Target, a dinitrogenase iron-molybdenum cofactor biosynthesis domain-containing protein: MKRIALSTFNNRISSRLDSADEIQILTLKDKLVKKTETIRIIPSSPLDKIQQILELNPDVLICGGLTQLCDSKLKNSKINVIPWVKGNTEEVLKEFIEGRLSETELTSEKIN

Starting nanobody, numbered sequentially along the chain rather than by an antibody scheme: QVQLVESGGGLVQPGGSLRLSCAASGFTGLLQAMGWYRQAPGKQRELVARFIMRGGTDYADSVKGRFTISGDNAKNTVYLQMNSLKPEDTAVYYCNADIINLQVDGEPKDYWGQGTQVTVSS

Backbone model:
């Protein structure tokens, strides 16, 4: 069982992590989504939002843009962070499951 | 709205072969898996084979080595190749699809076809 968190806004990965209003946590087994949870982020400072995410204890966080401060806080955890992701949540999940979404991959989101 | 269109059932002699297909349409969301269940008269519906669209396959022990499931993600379609058919394989075969829509509630939901009869008799 692997817990994947997506920071979202309006069914898309939020462009900035500190602008996300929801975290969708998906529980995967054998590349199948078994359960989902939608958790609203309490409006707060950026660091308080990061703390809320840390308390959710996901294995992976898929998010958009990060400030250096937020990035440093997350890097001190065991969470595998995949930042600078854009797109519809279902498409992003598909790419992740297929192994095409990694911390070194910047693709298609800027294609017009 | 969701439609699962099954084909390929019929009557066949023991030792024969059939190929089932099932195409899913009329949905929004992510198709996670497709497969077949079967139900013989007076029996409970049981898993036969399952194809995880981005993963592996799973088979009932009674069909391993005789049945092969494969899929075409571009067409939202799965196929079941049934070889070395036995009388005990006689059942109605139901296509199943597991679909998730993150824009609604994100809950995986099962959808079922109408069933296709497979009869193996001498």
């Amino acid at each position: 069982m692997k817990r994947i968190a997506l920071s979202t806004f309006n069914n898309r990965i939020s462009s900035r992590l500190d602008s996300a209003d929801e975290i969708q946590i998906l529980t995967l087994k054998d590349k199948l989504v078994k359960k989902t949870e939608t958790i609203r982020i309490i409006p707060s400072s950026p660091l308080d939002k990061i703390q809320q995410i840390l308390e959710l204890n996901p294995d992976v966080l898929i998010c958009g843009g990060l400030t250096q401060l937020c990035d440093s806080k997350l890097k001190n955890s065991k969470i595998n962070v995949i930042p600078w992701v854009k797109g519809n949540t279902e498409e992003v999940l598909k790419e992740f499951i297929e192994g095409r979404l990694s911390e070194t991959e910047l693709t298609s989101e800027k294609i017009n | 709205q969701v439609q699962l269109v099954e084909s390929g059932g019929g009557l066949v002699q023991p030792g024969g072969s059939l190929r089932l297909s099932c195409a899913a349409s009329g949905f929004t969301g992510l198709l996670q898996a497709m497969g077949w269940y079967r139900q013989a008269p007076g029996k409970q519906r049981e898993l036969v084979a399952r194809f995880i669209m981005r993963g592996g396959t799973d088979y009932a022990d009674s069909v391993k080595g005789r049945f092969t499931i494969s899929g075409d993600n571009a067409k939202n379609t799965v196929y079941l190749q049934m070889n070395s058919l036995k009388p005990e394989d006689t059942a109605v075969y139901y296509c199943n699809a597991d679909i998730i829509n993150l824009q609604v509630d994100g809950e995986p939901k099962d959808y079922w076809g109408q069933g296709t009869q497979v009869t193996v008799s001498s």

Every structure and binding outcome described here was computed, and none was measured.

## Step 1: I52→S/L102→W

The pair I52→S/L102→W was predicted to be strongly deleterious, so the starting sequence remained the working design. In CDR2, I52 had rested against target L32. In CDR3, L102 had lain against target L26, T89 and E90, with a backbone hydrogen bond to E90. The variant could not be placed reliably on the target. Serine may have offered too little nonpolar surface, or tryptophan too much bulk.

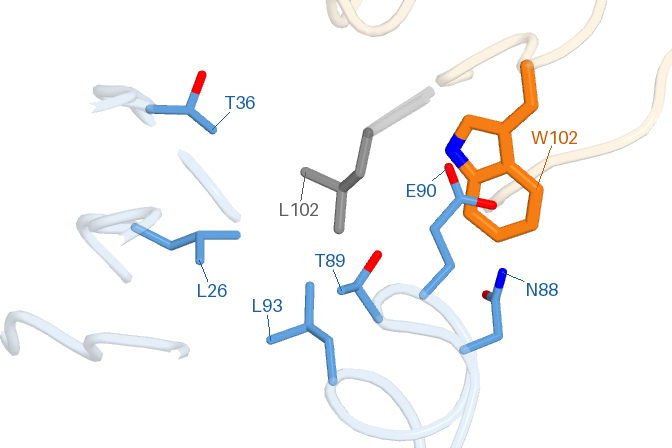
L102→W near target L26, T89, E90 and L93, with the variant overlaid on the earlier pose (old side chain gray, new one orange, target residues blue). Only one of the repeated predictions is pictured each time, with dashes for its possible hydrogen bonds; some don't hold up in repeat predictions, and the text doesn't count them.

## Step 2: G29→R/L30→V/A33→K

Predicted affinity fell sharply with the CDR1 replacements G29→R/L30→V/A33→K, which were dropped. L30 had leaned on L93 in a target helix, while G29 and A33 only grazed target E90 and L32. No dependable binding geometry emerged. Long, charged side chains may not have fitted where such small residues had been, and valine shortened a hydrophobic contact.

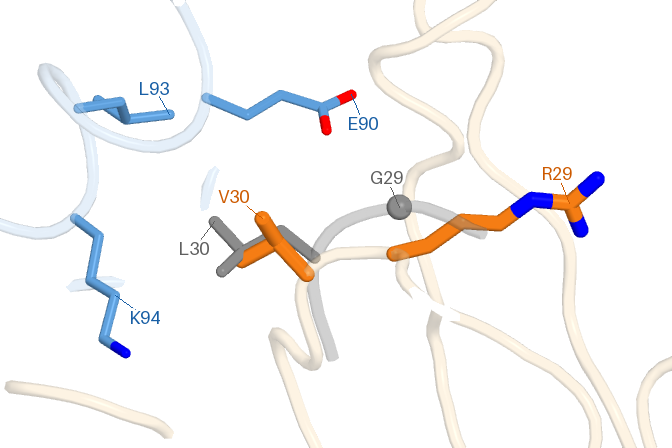
L30→V and G29→R near target E90, L93 and K94, with the variant overlaid on the earlier pose.

## Step 3: L30→I/E107→H

The variant L30→I/E107→H was a better predicted binder and became the working design. Where leucine had reached only target L93, I30 also met E90 and K94 on the same helix. In CDR3, position 107 brushed target T36 both before and after. Isoleucine's branching plausibly suited the helix surface, although the two replacements were not tested separately.

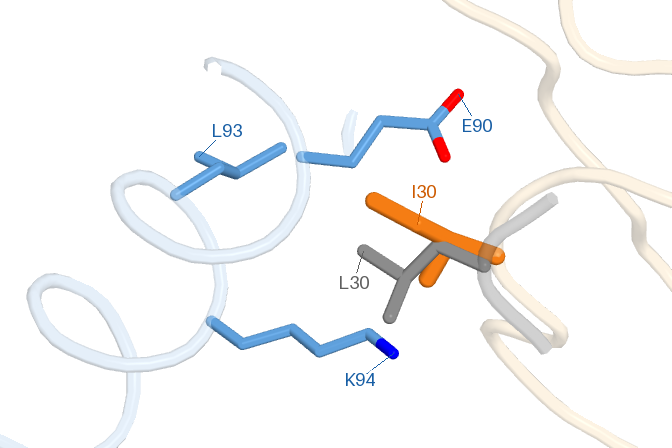
L30→I beside target E90, L93 and K94.

## Step 4: A33→F/L102→N

A33→F/L102→N was expected to reduce affinity greatly and was not kept. A33 had sat just within reach of target L32, and L102 was now nestled against target T36, T89 and L93. The variant's placement was uncertain. Asparagine is close to leucine in size but polar, so it probably matched that partly hydrophobic patch poorly, and phenylalanine may have crowded position 33.

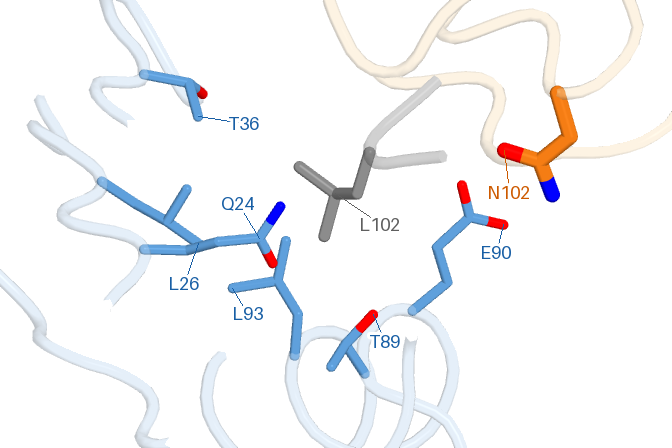
L102→N near target T36, T89 and L93, with the variant overlaid on the earlier pose.

## Step 5: G29→A/G55→P/I100→T

With G29→A/G55→P/I100→T, the nanobody was predicted to bind much more weakly, and the working design stood. G29 and G55 in CDR2 had skimmed target E90 and K31, respectively, while I100 in CDR3 covered target V33. The prediction settled on no convincing complex. Glycine permits backbone angles that alanine and especially proline resist, so loop shape may have suffered, as may the nonpolar contact at position 100.

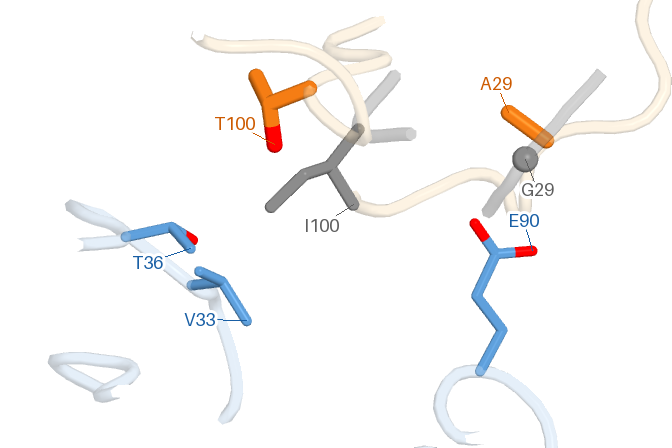
I100→T and G29→A near target V33, T36 and E90, with the variant overlaid on the earlier pose.

## Step 6: R54→Y/N101→S/Q103→R

Predicted affinity increased with R54→Y/N101→S/Q103→R, and all three were carried forward. In the working design, R54 of CDR2 had contacted only target I97, whereas Y54 lay against both I97 and E98. In CDR3, N101 and Q103 had been marginally near target E90. Now S101 just reached target T36, and R103 rested on N11 in a target loop.

Unchanged neighbors gained contacts too: I100 with target T36, L102 with target L26, and V104 through a backbone hydrogen bond to T36. The benefit may have come from a better seated CDR3, the aromatic ring on the helix, or both.

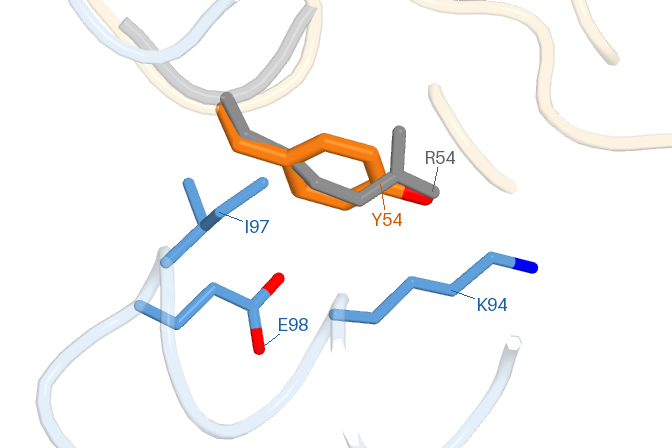
R54→Y beside target K94, I97 and E98.

## Step 7: L102→R/D105→A/P108→F

The CDR3 replacements L102→R/D105→A/P108→F gave a far poorer predicted binder and were discarded. L102 had contacted target L26, T89, E90 and L93, its backbone bonding to Q24. D105 had run along target strand residues T36 to T38, hydrogen bonding to T38, and P108 had met target K34. No credible pose remained. A charge in a partly hydrophobic site, lost hydrogen bonds and the removal of a rigid proline were all plausible causes.

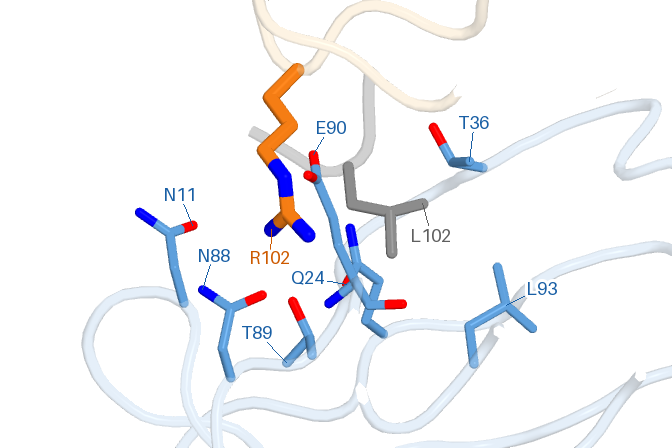
L102→R near target Q24, T89, E90 and L93, with the variant overlaid on the earlier pose.

## Step 8: Q32→N/H107→E

Q32→N/H107→E was expected to enhance affinity, and it became the working design. In CDR1, the shorter N32 preserved glutamine's hydrogen bond to the backbone of target V33 and its contact with target L32, but no longer packed against V33. Position 107 returned to glutamate, trading contact with target K35 for a light touch on K34.

I30 gained target V33, I100 gained target K35, and the S101 backbone bonded to target T36. Meanwhile I30 lost target E90, and L102 lost target L26. The shorter amide may have let the binder settle toward the strand, and glutamate may have complemented its lysines.

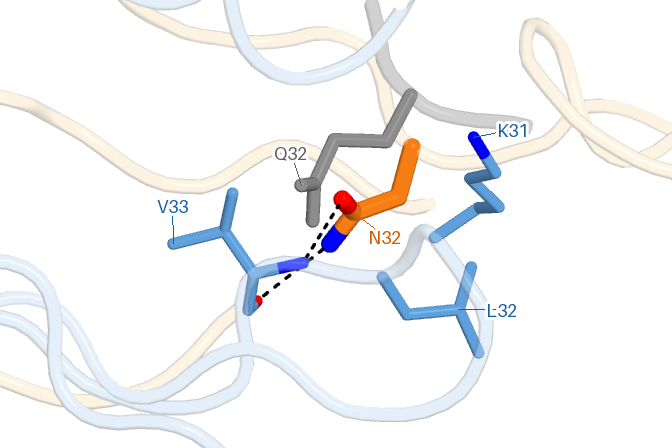
Q32→N beside target K31, L32 and V33.

## Step 9: I100→Y/R103→S

Predicted affinity decreased with I100→Y/R103→S, so neither was retained. Y100 kept isoleucine's contacts with target V33 and T36 and exchanged K35 for L26 and L93, but I30 lost target V33. S103 had no stable partner, whereas arginine had reached target N11. The larger ring may have displaced its neighbor, or the loss of N11 may have outweighed the new packing.

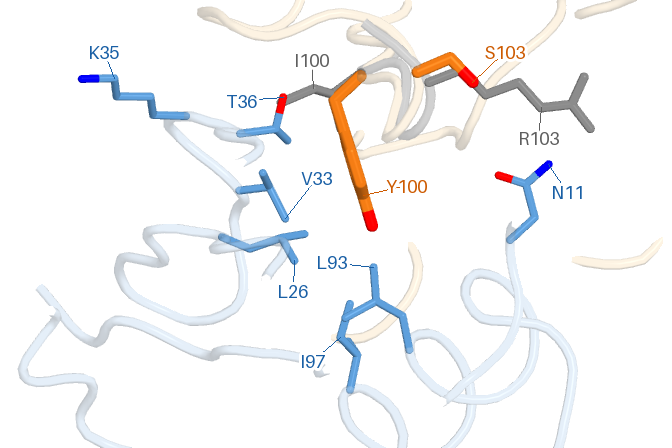
I100→Y and R103→S among target N11, L26, V33, T36 and L93.

## Step 10: G29→R/L102→N

The combination G29→R/L102→N was predicted to be highly deleterious and was set aside. N102 held none of leucine's contacts with target Q24, T89, E90 and L93. R29 hydrogen bonded to target Q24 and T36, far from glycine's place near E90 and K94, and I100 lost target K35 and T36. This suggested a shifted binder whose new polar bonds did not compensate for the lost packing.

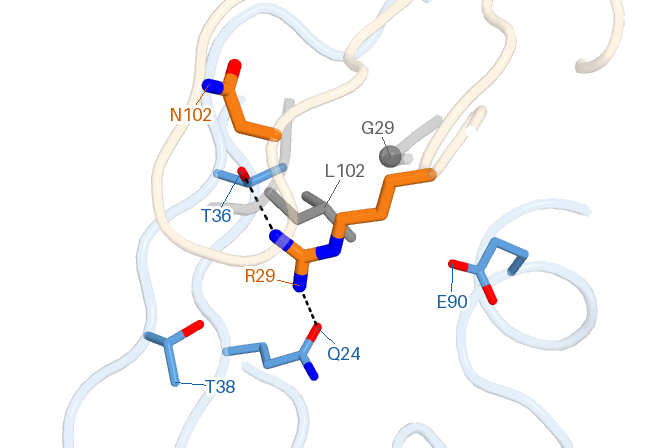
L102→N and G29→R near target Q24, T36 and E90, with the old binder overlaid on the new pose.

## Step 11: V104→A/G106→A

The variant V104→A/G106→A was predicted to bind more weakly and was not adopted. Both CDR3 alanines maintained the backbone hydrogen bonds to target T36, so those bonds did not explain the decline. Nearby, R103 lost target N11 and D105 lost its packing on T36, hinting at a small change in loop shape.

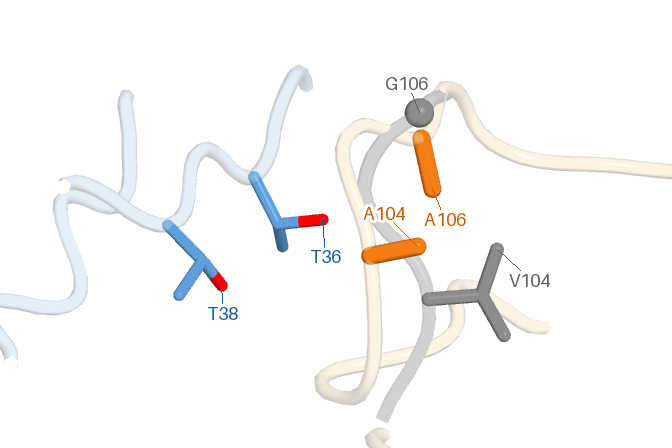
G106→A and V104→A beside target T36 and T38.

## Step 12: I52→Y/L102→Y/E107→D

A large decrease in predicted affinity followed I52→Y/L102→Y/E107→D, leaving the working design unchanged. The tyrosines replaced aliphatic side chains that had fitted against target L32 and the helix at T89, E90 and L93, while E107 had been peripheral. The variant's position on the target was unresolved. The rings may have been too bulky for these sites.

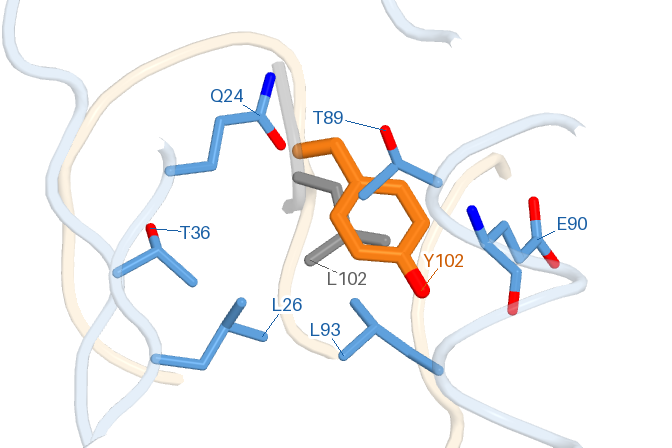
L102→Y near target Q24, T89, E90 and L93.

## Step 13: V104→Y/D105→Q/E107→F

V104→Y/D105→Q/E107→F made a much poorer predicted binder and went no further. Y104 lacked valine's backbone bond to target T36, and Q105 only skimmed the strand, without aspartate's bonds to target T38. F107 gained target K35, but the L102 backbone lost target Q24 and R103 lost target N11. The loop's hydrogen bonds apparently mattered more than the added aromatic contact.

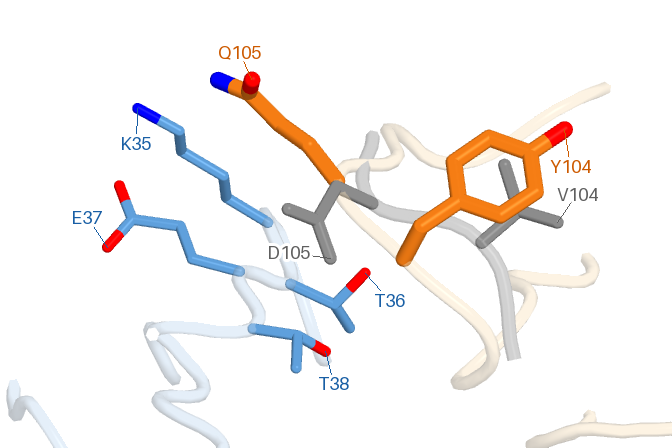
D105→Q and V104→Y along target K35, T36, E37 and T38.

## Step 14: S101→Q/L102→Y/G106→K

The replacements S101→Q/L102→Y/G106→K were expected to reduce affinity markedly and were rejected. Q101 lost serine's backbone bond to target T36, and Y102 retained only target T89 among leucine's partners. K106 still paired with the T36 backbone, but V104 no longer bonded to that residue. Larger side chains probably disturbed how CDR3 fitted between the target's strand and helix.

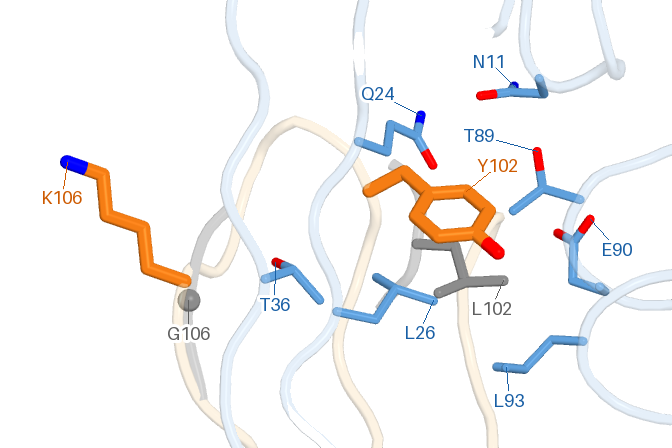
L102→Y and G106→K near target Q24, T36, T89 and L93.

## Step 15: G29→E/D105→E

Predicted affinity dropped steeply with G29→E/D105→E, and the pair was not kept. E29 found no lasting partner and may have been repelled by target E90. E105 still contacted target E37 and T38 and bonded to the T38 backbone, but lost aspartate's other bond to T38 and its packing on T36. With charge conserved at position 105, any penalty there probably reflected side-chain length.

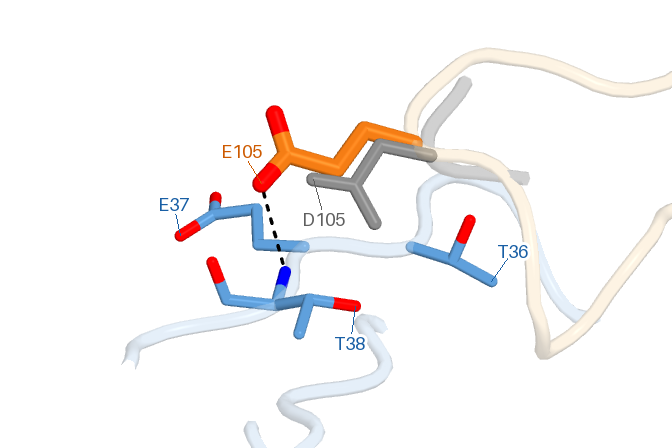
D105→E beside target T36, E37 and T38.

## Step 16: R103→H/G106→A

The pair R103→H/G106→A was predicted to be about neutral, so the working design stayed. Arginine had contacted only target N11, whereas H103 packed against target T8, N11 and T89 and hydrogen bonded to N11, E22, T89 and, through its backbone, Q24. A106 preserved glycine's bonds to target T36. However, L102 lost its bond to Q24, I30 lost target K94, and D105 lost T36, which may have offset the gains.

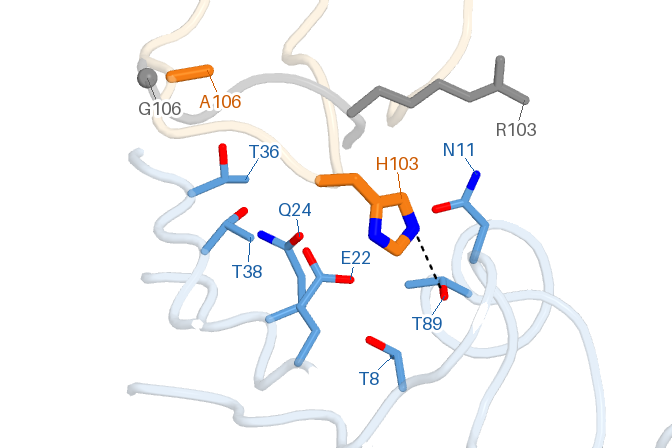
R103→H and G106→A among target T8, N11, E22, Q24, T36 and T89.

## Step 17: G29→K/E107→S

With G29→K/E107→S, the binder was predicted to bind far more weakly, and both replacements were dropped. K29 only brushed target E90, forming no salt bridge, while S107 gained a hydrogen bond to the backbone of target K34. Elsewhere, I30, Y54 and I100 lost target V33, E98 and K35, respectively. Both replacements made the binder more positive near target lysines, a possible penalty, though the contacts did not clearly explain so large a decline.

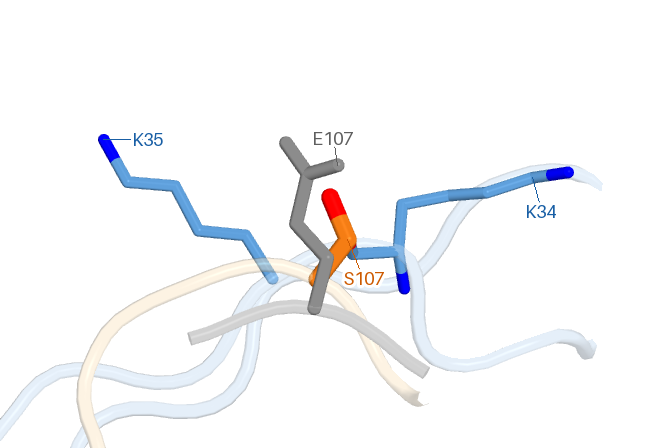
E107→S beside target K34 and K35.

## Step 18: I30→F/Y54→V/L102→I

I30→F/Y54→V/L102→I was predicted to be severely deleterious and was not carried forward. F30 added target E90 and I97 to its contacts, and V54 added target K31 and K94. I102 gained target L26 and T36 but lost L93. D105, meanwhile, lost its packing on target T36 and T38 and a hydrogen bond to T38. Reshaping the hydrophobic contacts may have pulled CDR3 away from that end of the strand.

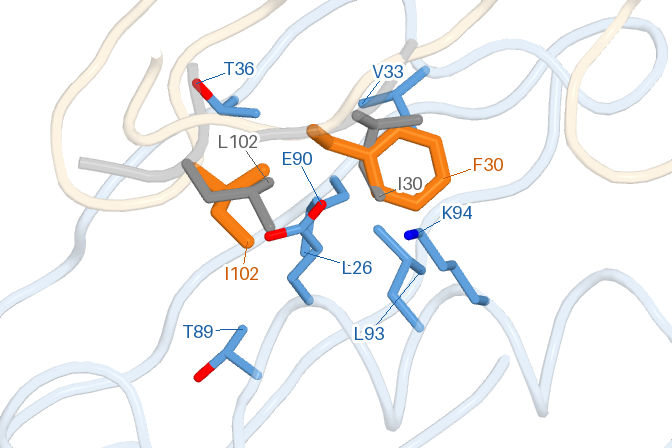
L102→I and I30→F among target L26, V33, T36, T89, L93 and K94.

## Step 19: Y54→F/G106→S

The variant Y54→F/G106→S was a far poorer predicted binder and did not replace the working design. Lacking tyrosine's hydroxyl, F54 kept target I97 but exchanged E98 for K31 and K94. S106 maintained the backbone bonds to target T36. I30 lost target K94, L102 lost target L93, and D105 lost T36. These shifts suggested looser seating but did not reveal which replacement was responsible.

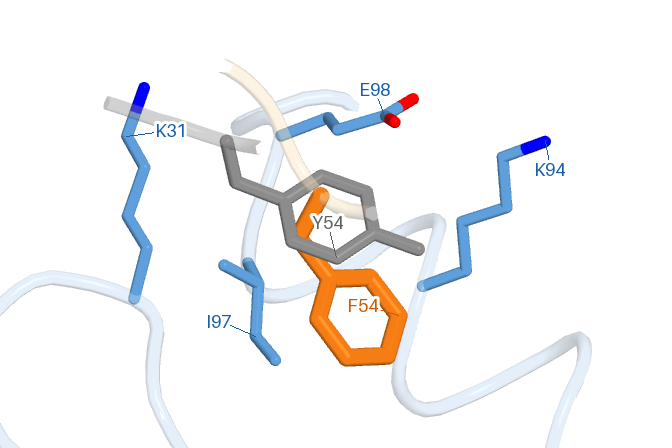
Y54→F beside target K31, K94, I97 and E98.

## The final design

The best design overall came from step 8 and was predicted to bind much more tightly than the starting nanobody, with a confidently modelled interface. Its net replacements were L30→I/Q32→N/R54→Y/N101→S/Q103→R.

Final sequence: QVQLVESGGGLVQPGGSLRLSCAASGFTGILNAMGWYRQAPGKQRELVARFIMYGGTDYADSVKGRFTISGDNAKNTVYLQMNSLKPEDTAVYYCNADIISLRVDGEPKDYWGQGTQVTVSS

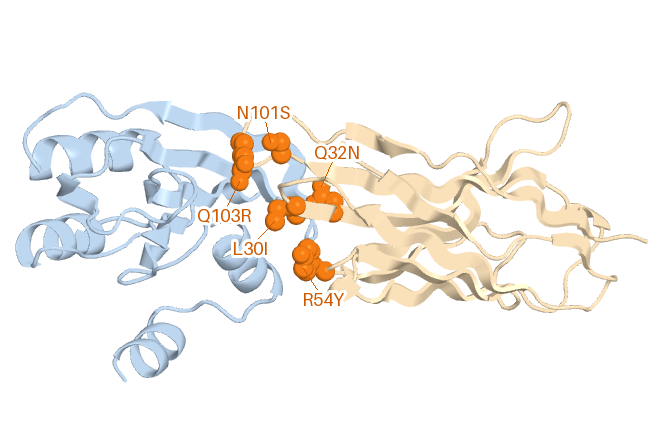
The final complex, with the target in pale blue, the binder in pale orange, and side chains that differ from the start as orange spheres.

## What this target wants from a binder

The predictions favored a binder that spanned the target's helix at T89 to E98 and its strand at L32 to T38. Because replacements always came in groups, preferences at single positions remain inferences.

Medium aliphatic side chains carried the packing: binder I30 on target V33, L93 and K94, I52 on target L32, I100 on target V33, K35 and T36, and L102 on the start of the helix. Tyrosine suited binder position 54, against target I97 and E98.

Along the strand, the predictions favored short polar side chains, with binder N32 bonding to the target V33 backbone and D105 to target T38. They also favored a CDR3 shape that let the backbones of S101, V104 and G106 bond to target T36, with P108 resting on target K34. Arginine or histidine at binder position 103 could reach target N11.

The changes to avoid were replacements of binder G29, L102 or D105, since every variant containing one was a far poorer predicted binder, even with isoleucine at 102 or glutamate at 105. Extra bulk or additional contacts were not enough by themselves. The predictions favored designs that kept both the helix packing and the strand hydrogen bonds in place.